The target is a bacterial LuxR family transcriptional regulator.

Target sequence: MKALLGTLLLAAAVPAAAGPAPASPLLGSWSVDLTRLPIPPEARPKSVTITYSDAGAGKWRADVVVMRPDGSKDHAESVYPLDGTSVPVTGNFEADTTAARLPEANVMIMALAKGGIPASTRIYAVAPDGKTMTETAVYFRDGQPVMRTNYFTRVK

Starting minibinder, 65 residues: SFLEDFLEQLNPKERKKMKQVIEEVKEESGTDDEDEIMEDVIERLAKIDPNIAFKLSLSFLFYYL

This is the structural model for those sequences.
Amino acid sequence: MKALLGTLLLAAAVPAAAGPAPASPLLGSWSVDLTRLPIPPEARPKSVTITYSDAGAGKWRADVVVMRPDGSKDHAESVYPLDGTSVPVTGNFEADTTAARLPEANVMIMALAKGGIPASTRIYAVAPDGKTMTETAVYFRDGQPVMRTNYFTRVK
Amino acid sequence: SFLEDFLEQLNPKERKKMKQVIEEVKEESGTDDEDEIMEDVIERLAKIDPNIAFKLSLSFLFYYL
Repeated sequence: MKALLGTLLLAAAVPAAAGPAPASPLLGSWSVDLTRLPIPPEARPKSVTITYSDAGAGKWRADVVVMRPDGSKDHAESVYPLDGTSVPVTGNFEADTTAARLPEANVMIMALAKGGIPASTRIYAVAPDGKTMTETAVYFRDGQPVMRTNYFTRVK
Repeated sequence: SFLEDFLEQLNPKERKKMKQVIEEVKEESGTDDEDEIMEDVIERLAKIDPNIAFKLSLSFLFYYL
């Protein structure tokens, strides 16, 4: 009787969060449409590229590369699991933690927080043709919802 | 907020310049919405202090991570 109950508890255990690296159209490199951003031409970089790659052990890596008009580059990176586990982030004024999940192969949802307070939710979706990605940011300001969509075109 | 966090990284002289620009743009636009005013803030800062304007635009871009 005790052995049978102990077996049921082990069988109820959820598999470890480090699942297989999923195939996803999100993986690859994306160029942001700078003309839709609230940045005037004289203050724009030459390009902004975001790369998502498989970092192993059920984690992804995001690299953001900003190329200045003189050809020099600025680079930010993060590594995060896809199971909703909150991890630290640095270099982000909005947030000190992130958590991410892939509810569908082409959709990533990211929750950003600062000091344990929700900052924004980011929804990334790749179009059926695999060439366009949207990012919708959702947050509240002064009790009013803000929902913004940014557009990316696949580079690779 | 993003702008408040950015302001904290500036020296006192730069912070004063940027706070003045933000206040002016908010009054002229009739909104406190940081996203709605961001382009005007950057544009006005670029005329006053191009280094702050570019730092702001770069920080805003990395905000997308």

Nothing here is measured in the lab: every structure and every effect on binding is a model's prediction.

## Proline in helix 4

What does L61->P + F62->M do to the binder? Predicted binding is reduced, so the starting design remains the parent. Its L61 rests on target I39, P45 and V48, and its F62 on target V64, V66 and A76. The candidate cannot be placed reliably. Proline may disrupt the helix, though the two edits are not tested separately.

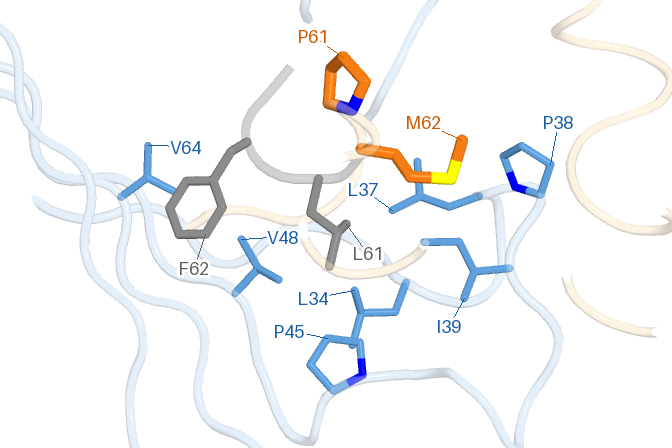
L61->P + F62->M, overlaid on the parent's pose near target I39, P45 and V64, with old side chains gray, new ones orange and target residues blue. These views use one predicted model apiece and draw its polar contacts as dashes; the text goes by what most predictions agree on, which may be fewer bonds.

## An amide and an indole

How does D35->N + F60->W fare? It scores below the parent. Binder D35 hydrogen-bonds to target Y139 and forms a salt bridge with R148, while binder F60 lies against target P38 and I39. Asparagine removes a charge and tryptophan adds bulk; either could explain why no dependable pose emerges.

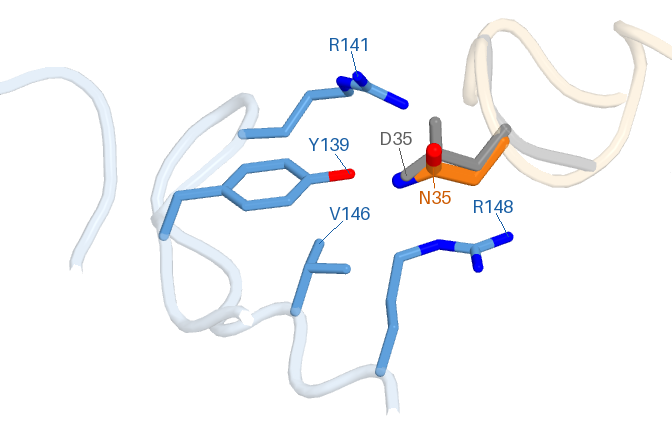
D35->N on the parent's pose, beside target Y139, R141 and R148.

## Two smaller side chains

What comes of E43->D + F60->I? The pair is computed to be unfavorable. Binder E43 touches target P40, close to the like-charged E42. Aspartate keeps that charge on a shorter arm, while isoleucine replaces the ring facing target P38 and I39. The candidate's placement is too uncertain to identify a cause.

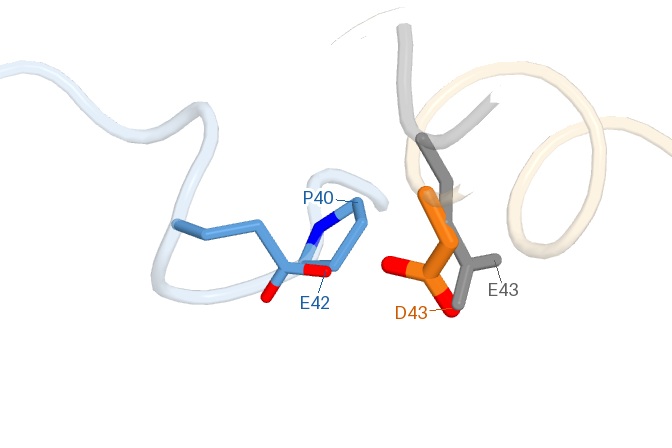
E43->D beside target P40 and E42.

## Positions 2 and 35

Where does F2->Q + D35->V land? It underperforms the parent in silico. The binder gives up a ring that touches target F93 and the acid that engages target Y139 and R148. Either loss could matter, and there is no trustworthy new pose to inspect.

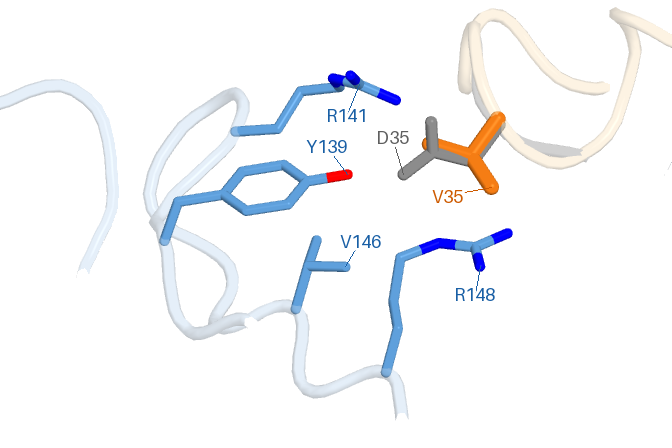
D35->V on the parent's pose, near target Y139, V146 and R148.

## A longer acid

What about D35->E alone? Predicted binding is improved, and this becomes the parent. Glutamate on helix 3 keeps the hydrogen bond to target Y139 and the salt bridge with R148, while binder F54 and S57 gain packing against target A43. The extra methylene may let the binder settle without sacrificing its polar contacts.

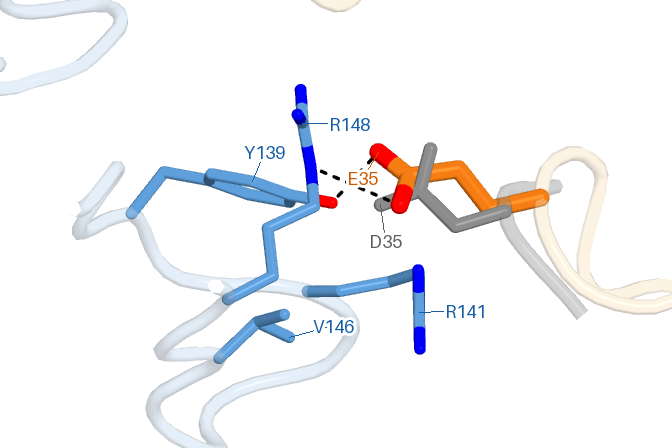
D35->E with target Y139, R141 and R148.

## Aliphatic residues near the tail

How does F62->L + L65->I compare? It scores above the parent, and both edits carry forward. In this model, binder position 62 leaves target V64, V66 and A76 for the target's N-terminal L5 and L8. The binder's last residue loses target V32 but keeps L37, N150 and a backbone hydrogen bond to R122. Binder L61 also picks up target L37. These exchanges do not clearly explain the gain.

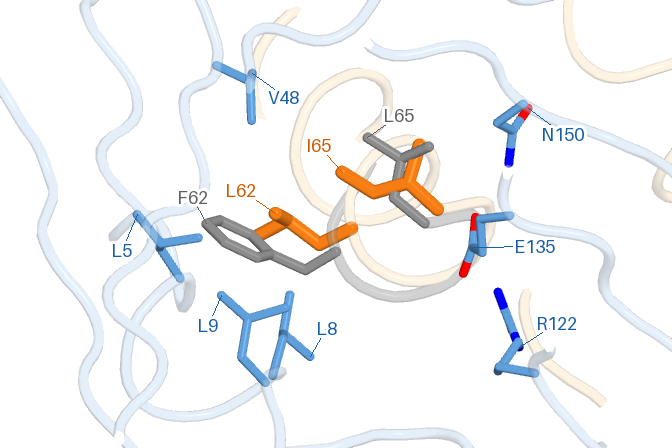
F62->L + L65->I with target L5, L8, R122 and N150.

## A ring at position 61

What happens with L61->Y? It is expected to reduce affinity sharply. Leucine sits among target L37, I39, P45 and V48. Tyrosine instead meets target P38, I39 and R148 in a shifted pose, and binder F2 and D5 lose target F93. The original hydrophobic site probably cannot accommodate a large ring with a polar tip.

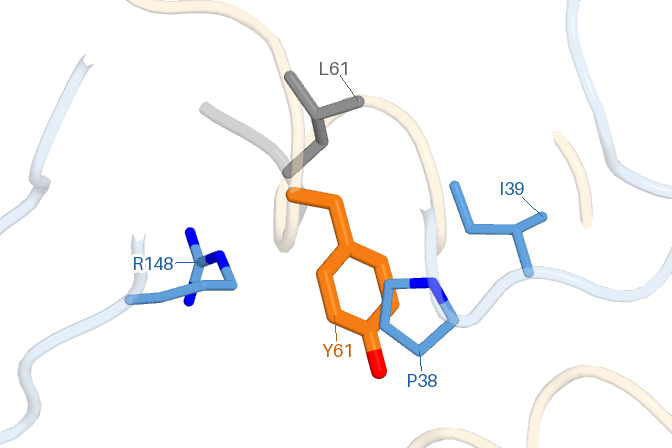
L61->Y near target P38, I39 and R148, with the parent overlaid on the new pose.

## Neighbors on helix 4

How does L58->T + S59->M turn out? It outperforms the parent in silico and replaces it. Threonine keeps leucine's contact with target V66, touches D74 and hydrogen-bonds to R68. Methionine lies against target F93, which serine only grazes. A hydroxyl suits the charged patch and a flexible nonpolar chain suits the ring, so both may contribute, even as binder D5 and Q9 lose that ring.

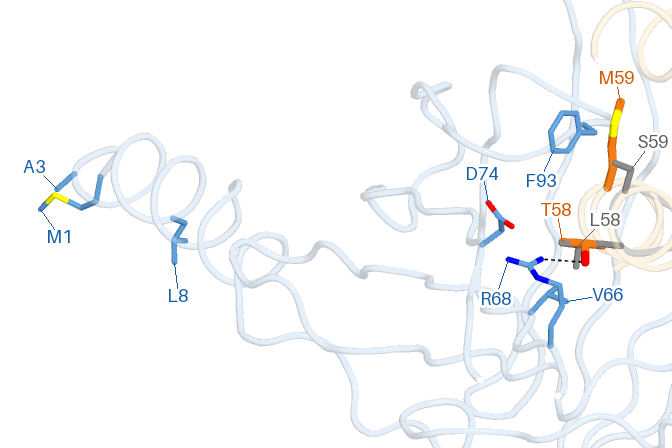
L58->T + S59->M with target V66, R68, D74 and F93.

## An amide at position 62

What is the effect of L62->Q? Predicted binding is greatly reduced. In the current parent, L62 lies against target V66, D74, H75 and F93, with a backbone-to-backbone hydrogen bond to F93. With glutamine the pose shifts, moving this residue over to target R122, Y139 and R148. The original site appears to prefer a nonpolar occupant.

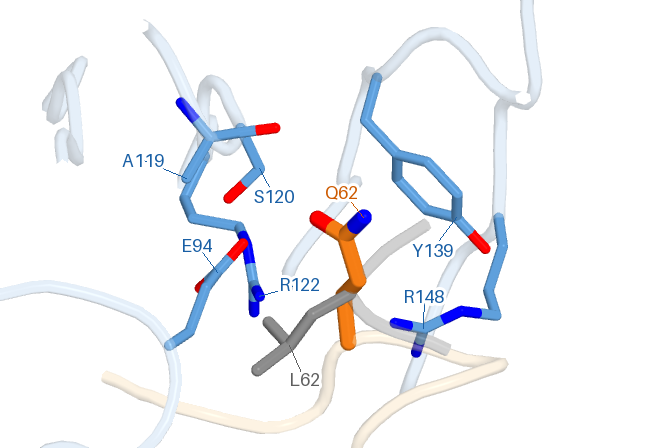
L62->Q near target R122, Y139 and R148, with the parent overlaid on the new pose.

## Both ends of the chain

What does F2->V + Y64->W bring? It scores far below the parent. Binder F2 only brushes target F93, and valine finds no lasting partner. Binder Y64 touches target L37, P38 and R148; in the shifted pose, tryptophan lies on target V66 and D74, keeping the backbone hydrogen bond to R122 but losing the one to R148. Neither edit can be blamed alone.

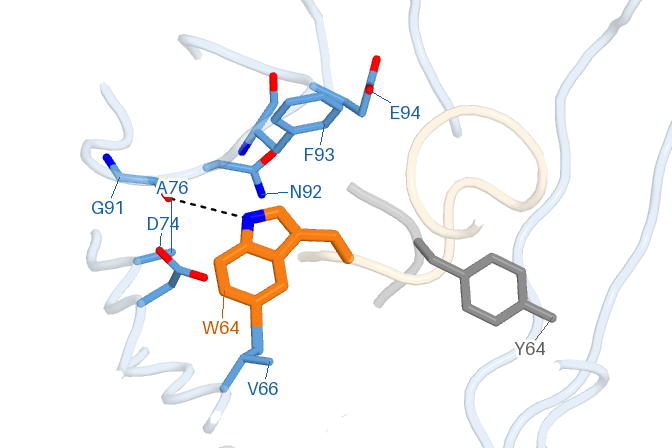
Y64->W with target V66, D74 and F93.

## Proline in helix 3

How does the binder respond to E39->P? Predicted binding is essentially unchanged, and the parent stays. Both side chains touch target P38, suggesting that this contact needs no charge. Elsewhere, a salt bridge forms between binder D5 and target K114 as one between binder E36 and target R141 disappears.

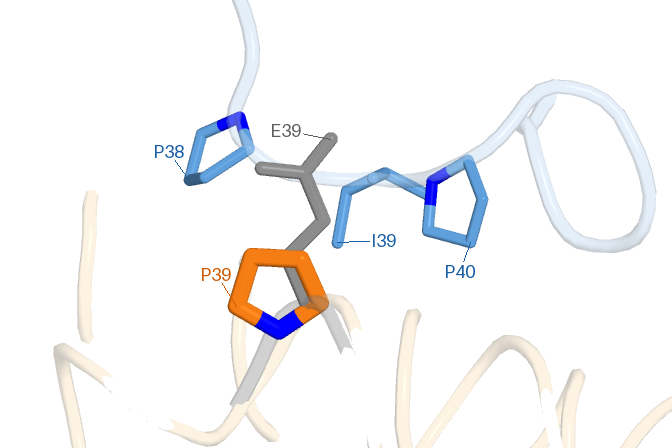
E39->P beside target P38, I39 and P40.

## Glutamine and methionine

What follows from E35->Q + L62->M? The combination is computed to be unfavorable. Methionine keeps leucine's contacts and adds target A76. Glutamine hydrogen-bonds to target Y139 and R148 but loses the salt bridge, which in this parent runs to target R141. The missing charge is a plausible cause, though it is not isolated.

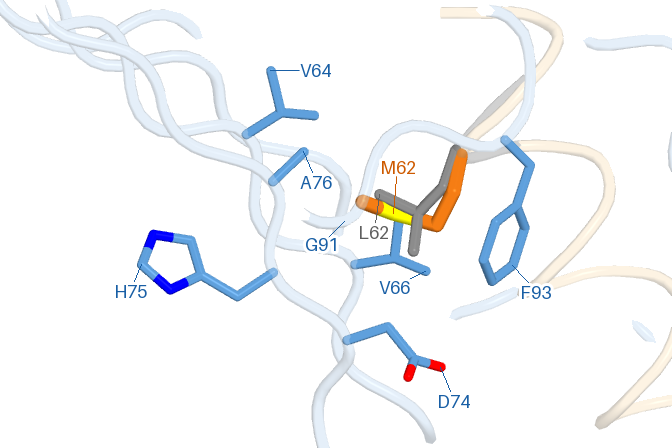
L62->M among target V66, D74, A76 and F93.

## Polar residues at 58 and 64

Where does T58->E + Y64->N stand? It underperforms badly in silico. Glutamate loses threonine's hydrogen bond to target R68 and brings negative charge near target D74. Asparagine holds no stable contact where tyrosine meets target L37, P38 and R148. Repulsion and lost packing may both drive the accompanying shift in pose.

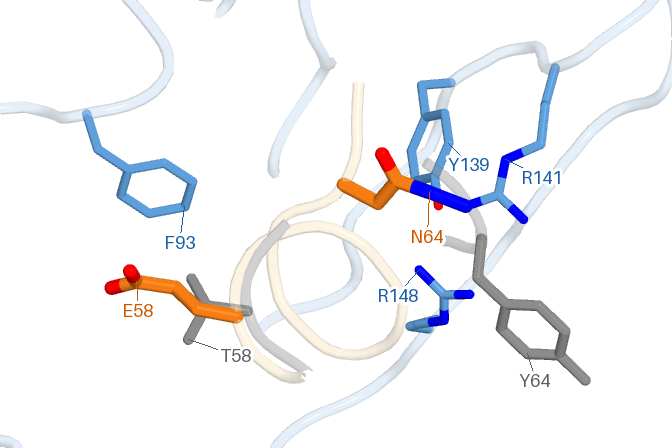
T58->E + Y64->N with target F93, Y139 and R148, the parent overlaid on the new pose.

## Positions 35 and 54

And E35->Q + F54->L? This candidate is expected to reduce affinity. Glutamine hydrogen-bonds to target R148 but gives up Y139 and the R141 salt bridge. Leucine retains target R68 and P69 while losing A43. Both candidates carrying Q35 score below their parent, which hints that the acid matters.

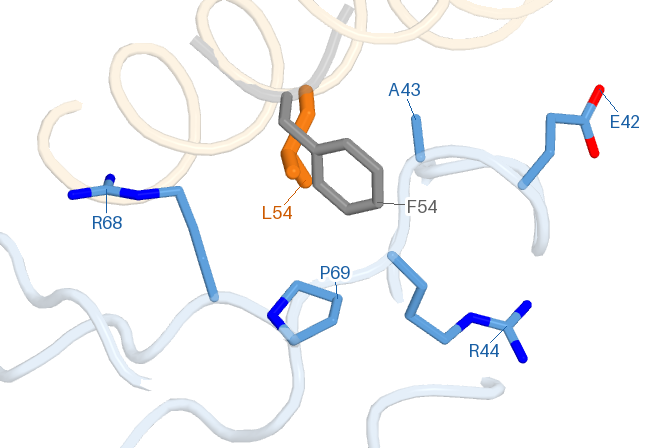
F54->L near target A43, R68 and P69.

## Isoleucine and tryptophan

What does L61->I + Y64->W do? It is computed to be favorable, giving a new parent. Isoleucine keeps target I39, P45 and V66 and trades L37 for V48. Tryptophan also leaves target L37, but retains P38, R148 and the backbone hydrogen bonds to R122 and R148, and adds a hydrogen bond to N150. The same tryptophan scores far below the parent alongside F2->V, so its value seems to depend on its company.

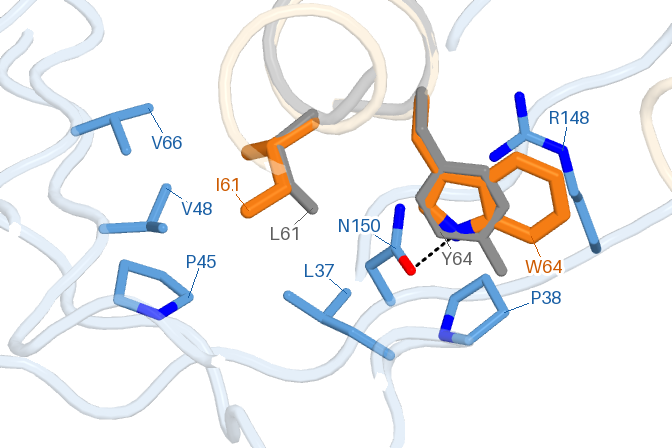
L61->I + Y64->W with target P38, P45, V48, R148 and N150.

## Replacing two hydroxyls

How does S57->D + Y63->F perform? It scores far below the parent. Binder S57 touches target I39 and hydrogen-bonds to the backbone of target A43, while binder Y63 lies against target F93 and E94. Neither new side chain can donate a hydrogen bond, and aspartate brings charge to a largely nonpolar spot. Without a reliable pose, these explanations remain tentative.

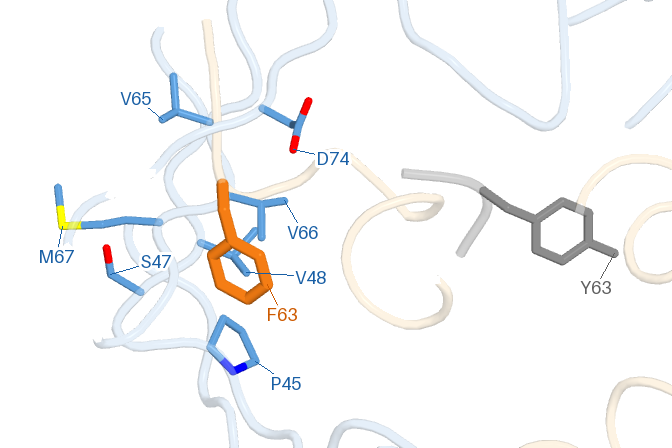
Y63->F on the parent's pose, with target P45, V48, V66 and D74.

## Positions 42 and 60

What is the result of I42->M + F60->D? Predicted binding is strongly reduced. Binder position 42 touches target P40 either way. Binder F60 only skims target P38 and I39, whereas aspartate hydrogen-bonds to target Y139 in a different pose. A new hydrogen bond evidently need not pay for a rearranged interface.

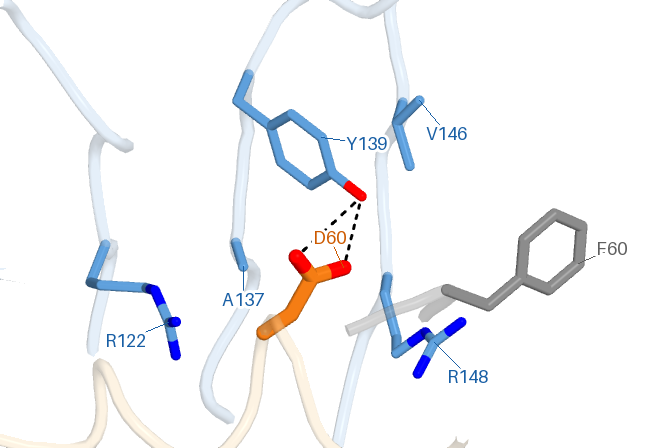
F60->D near target R122, Y139 and R148, with the parent overlaid on the new pose.

## Charge and bulk on helix 3

What about E39->R + A46->I? The pair is computed to be highly unfavorable. Arginine still touches target P38, and isoleucine rests on target E42 and A43, where alanine hardly reaches E42. Binder E35 loses its packing against target R141, but the contacts do not explain so large a drop.

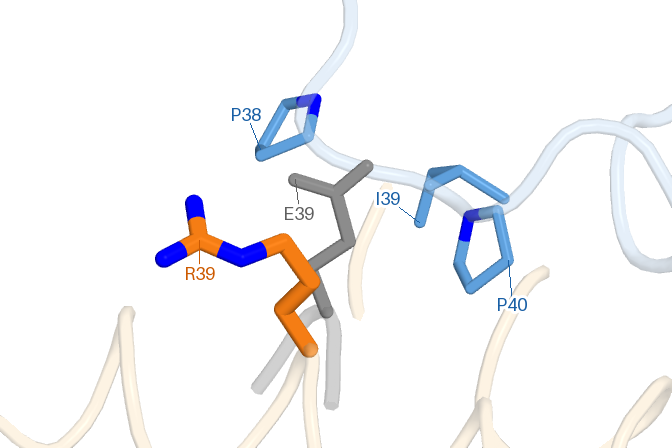
E39->R beside target P38, I39 and P40.

## What the target favors

The best design combines D35->E + L58->T + S59->M + L61->I + F62->L + Y64->W + L65->I. It scores far above the starting design, and its interface is predicted with confidence.

Final sequence: SFLEDFLEQLNPKERKKMKQVIEEVKEESGTDDEEEIMEDVIERLAKIDPNIAFKLSTMFILYWI

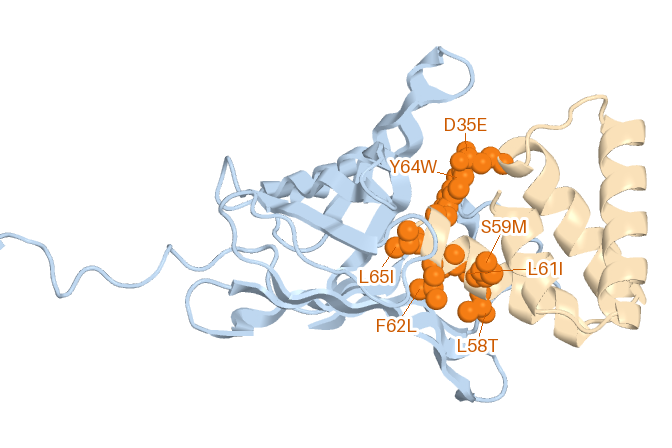
The final complex, with the target pale blue, the binder pale orange and side chains that differ from the start as orange spheres.

The predictions favor an interface carried by the binder's helix 4 and tail. Positions 61 and 62 suit medium aliphatic side chains: isoleucine against target I39, P45, V48 and V66, and leucine against target V64, V66 and F93. Around them, binder M59 and Y63 meet target F93, binder F54 covers target R68 and P69, and binder I65 reaches target I50 and F152. Position 64 suits an aromatic residue, with tryptophan favored alongside binder I61. Small hydroxyl residues at 57 and 58 supply hydrogen bonds to target A43 and R68, while the binder's C-terminal backbone engages target R122.

On helix 3, the predictions favor an acid at position 35, preferably glutamate, facing target Y139 and the nearby arginines. They argue most directly against tyrosine at binder position 61 and glutamine at 62. Paired edits also suggest avoiding proline at 61, a neutral residue at 35, asparagine at 64, acids at 57, 58 or 60, and arginine at 39 together with isoleucine at 46.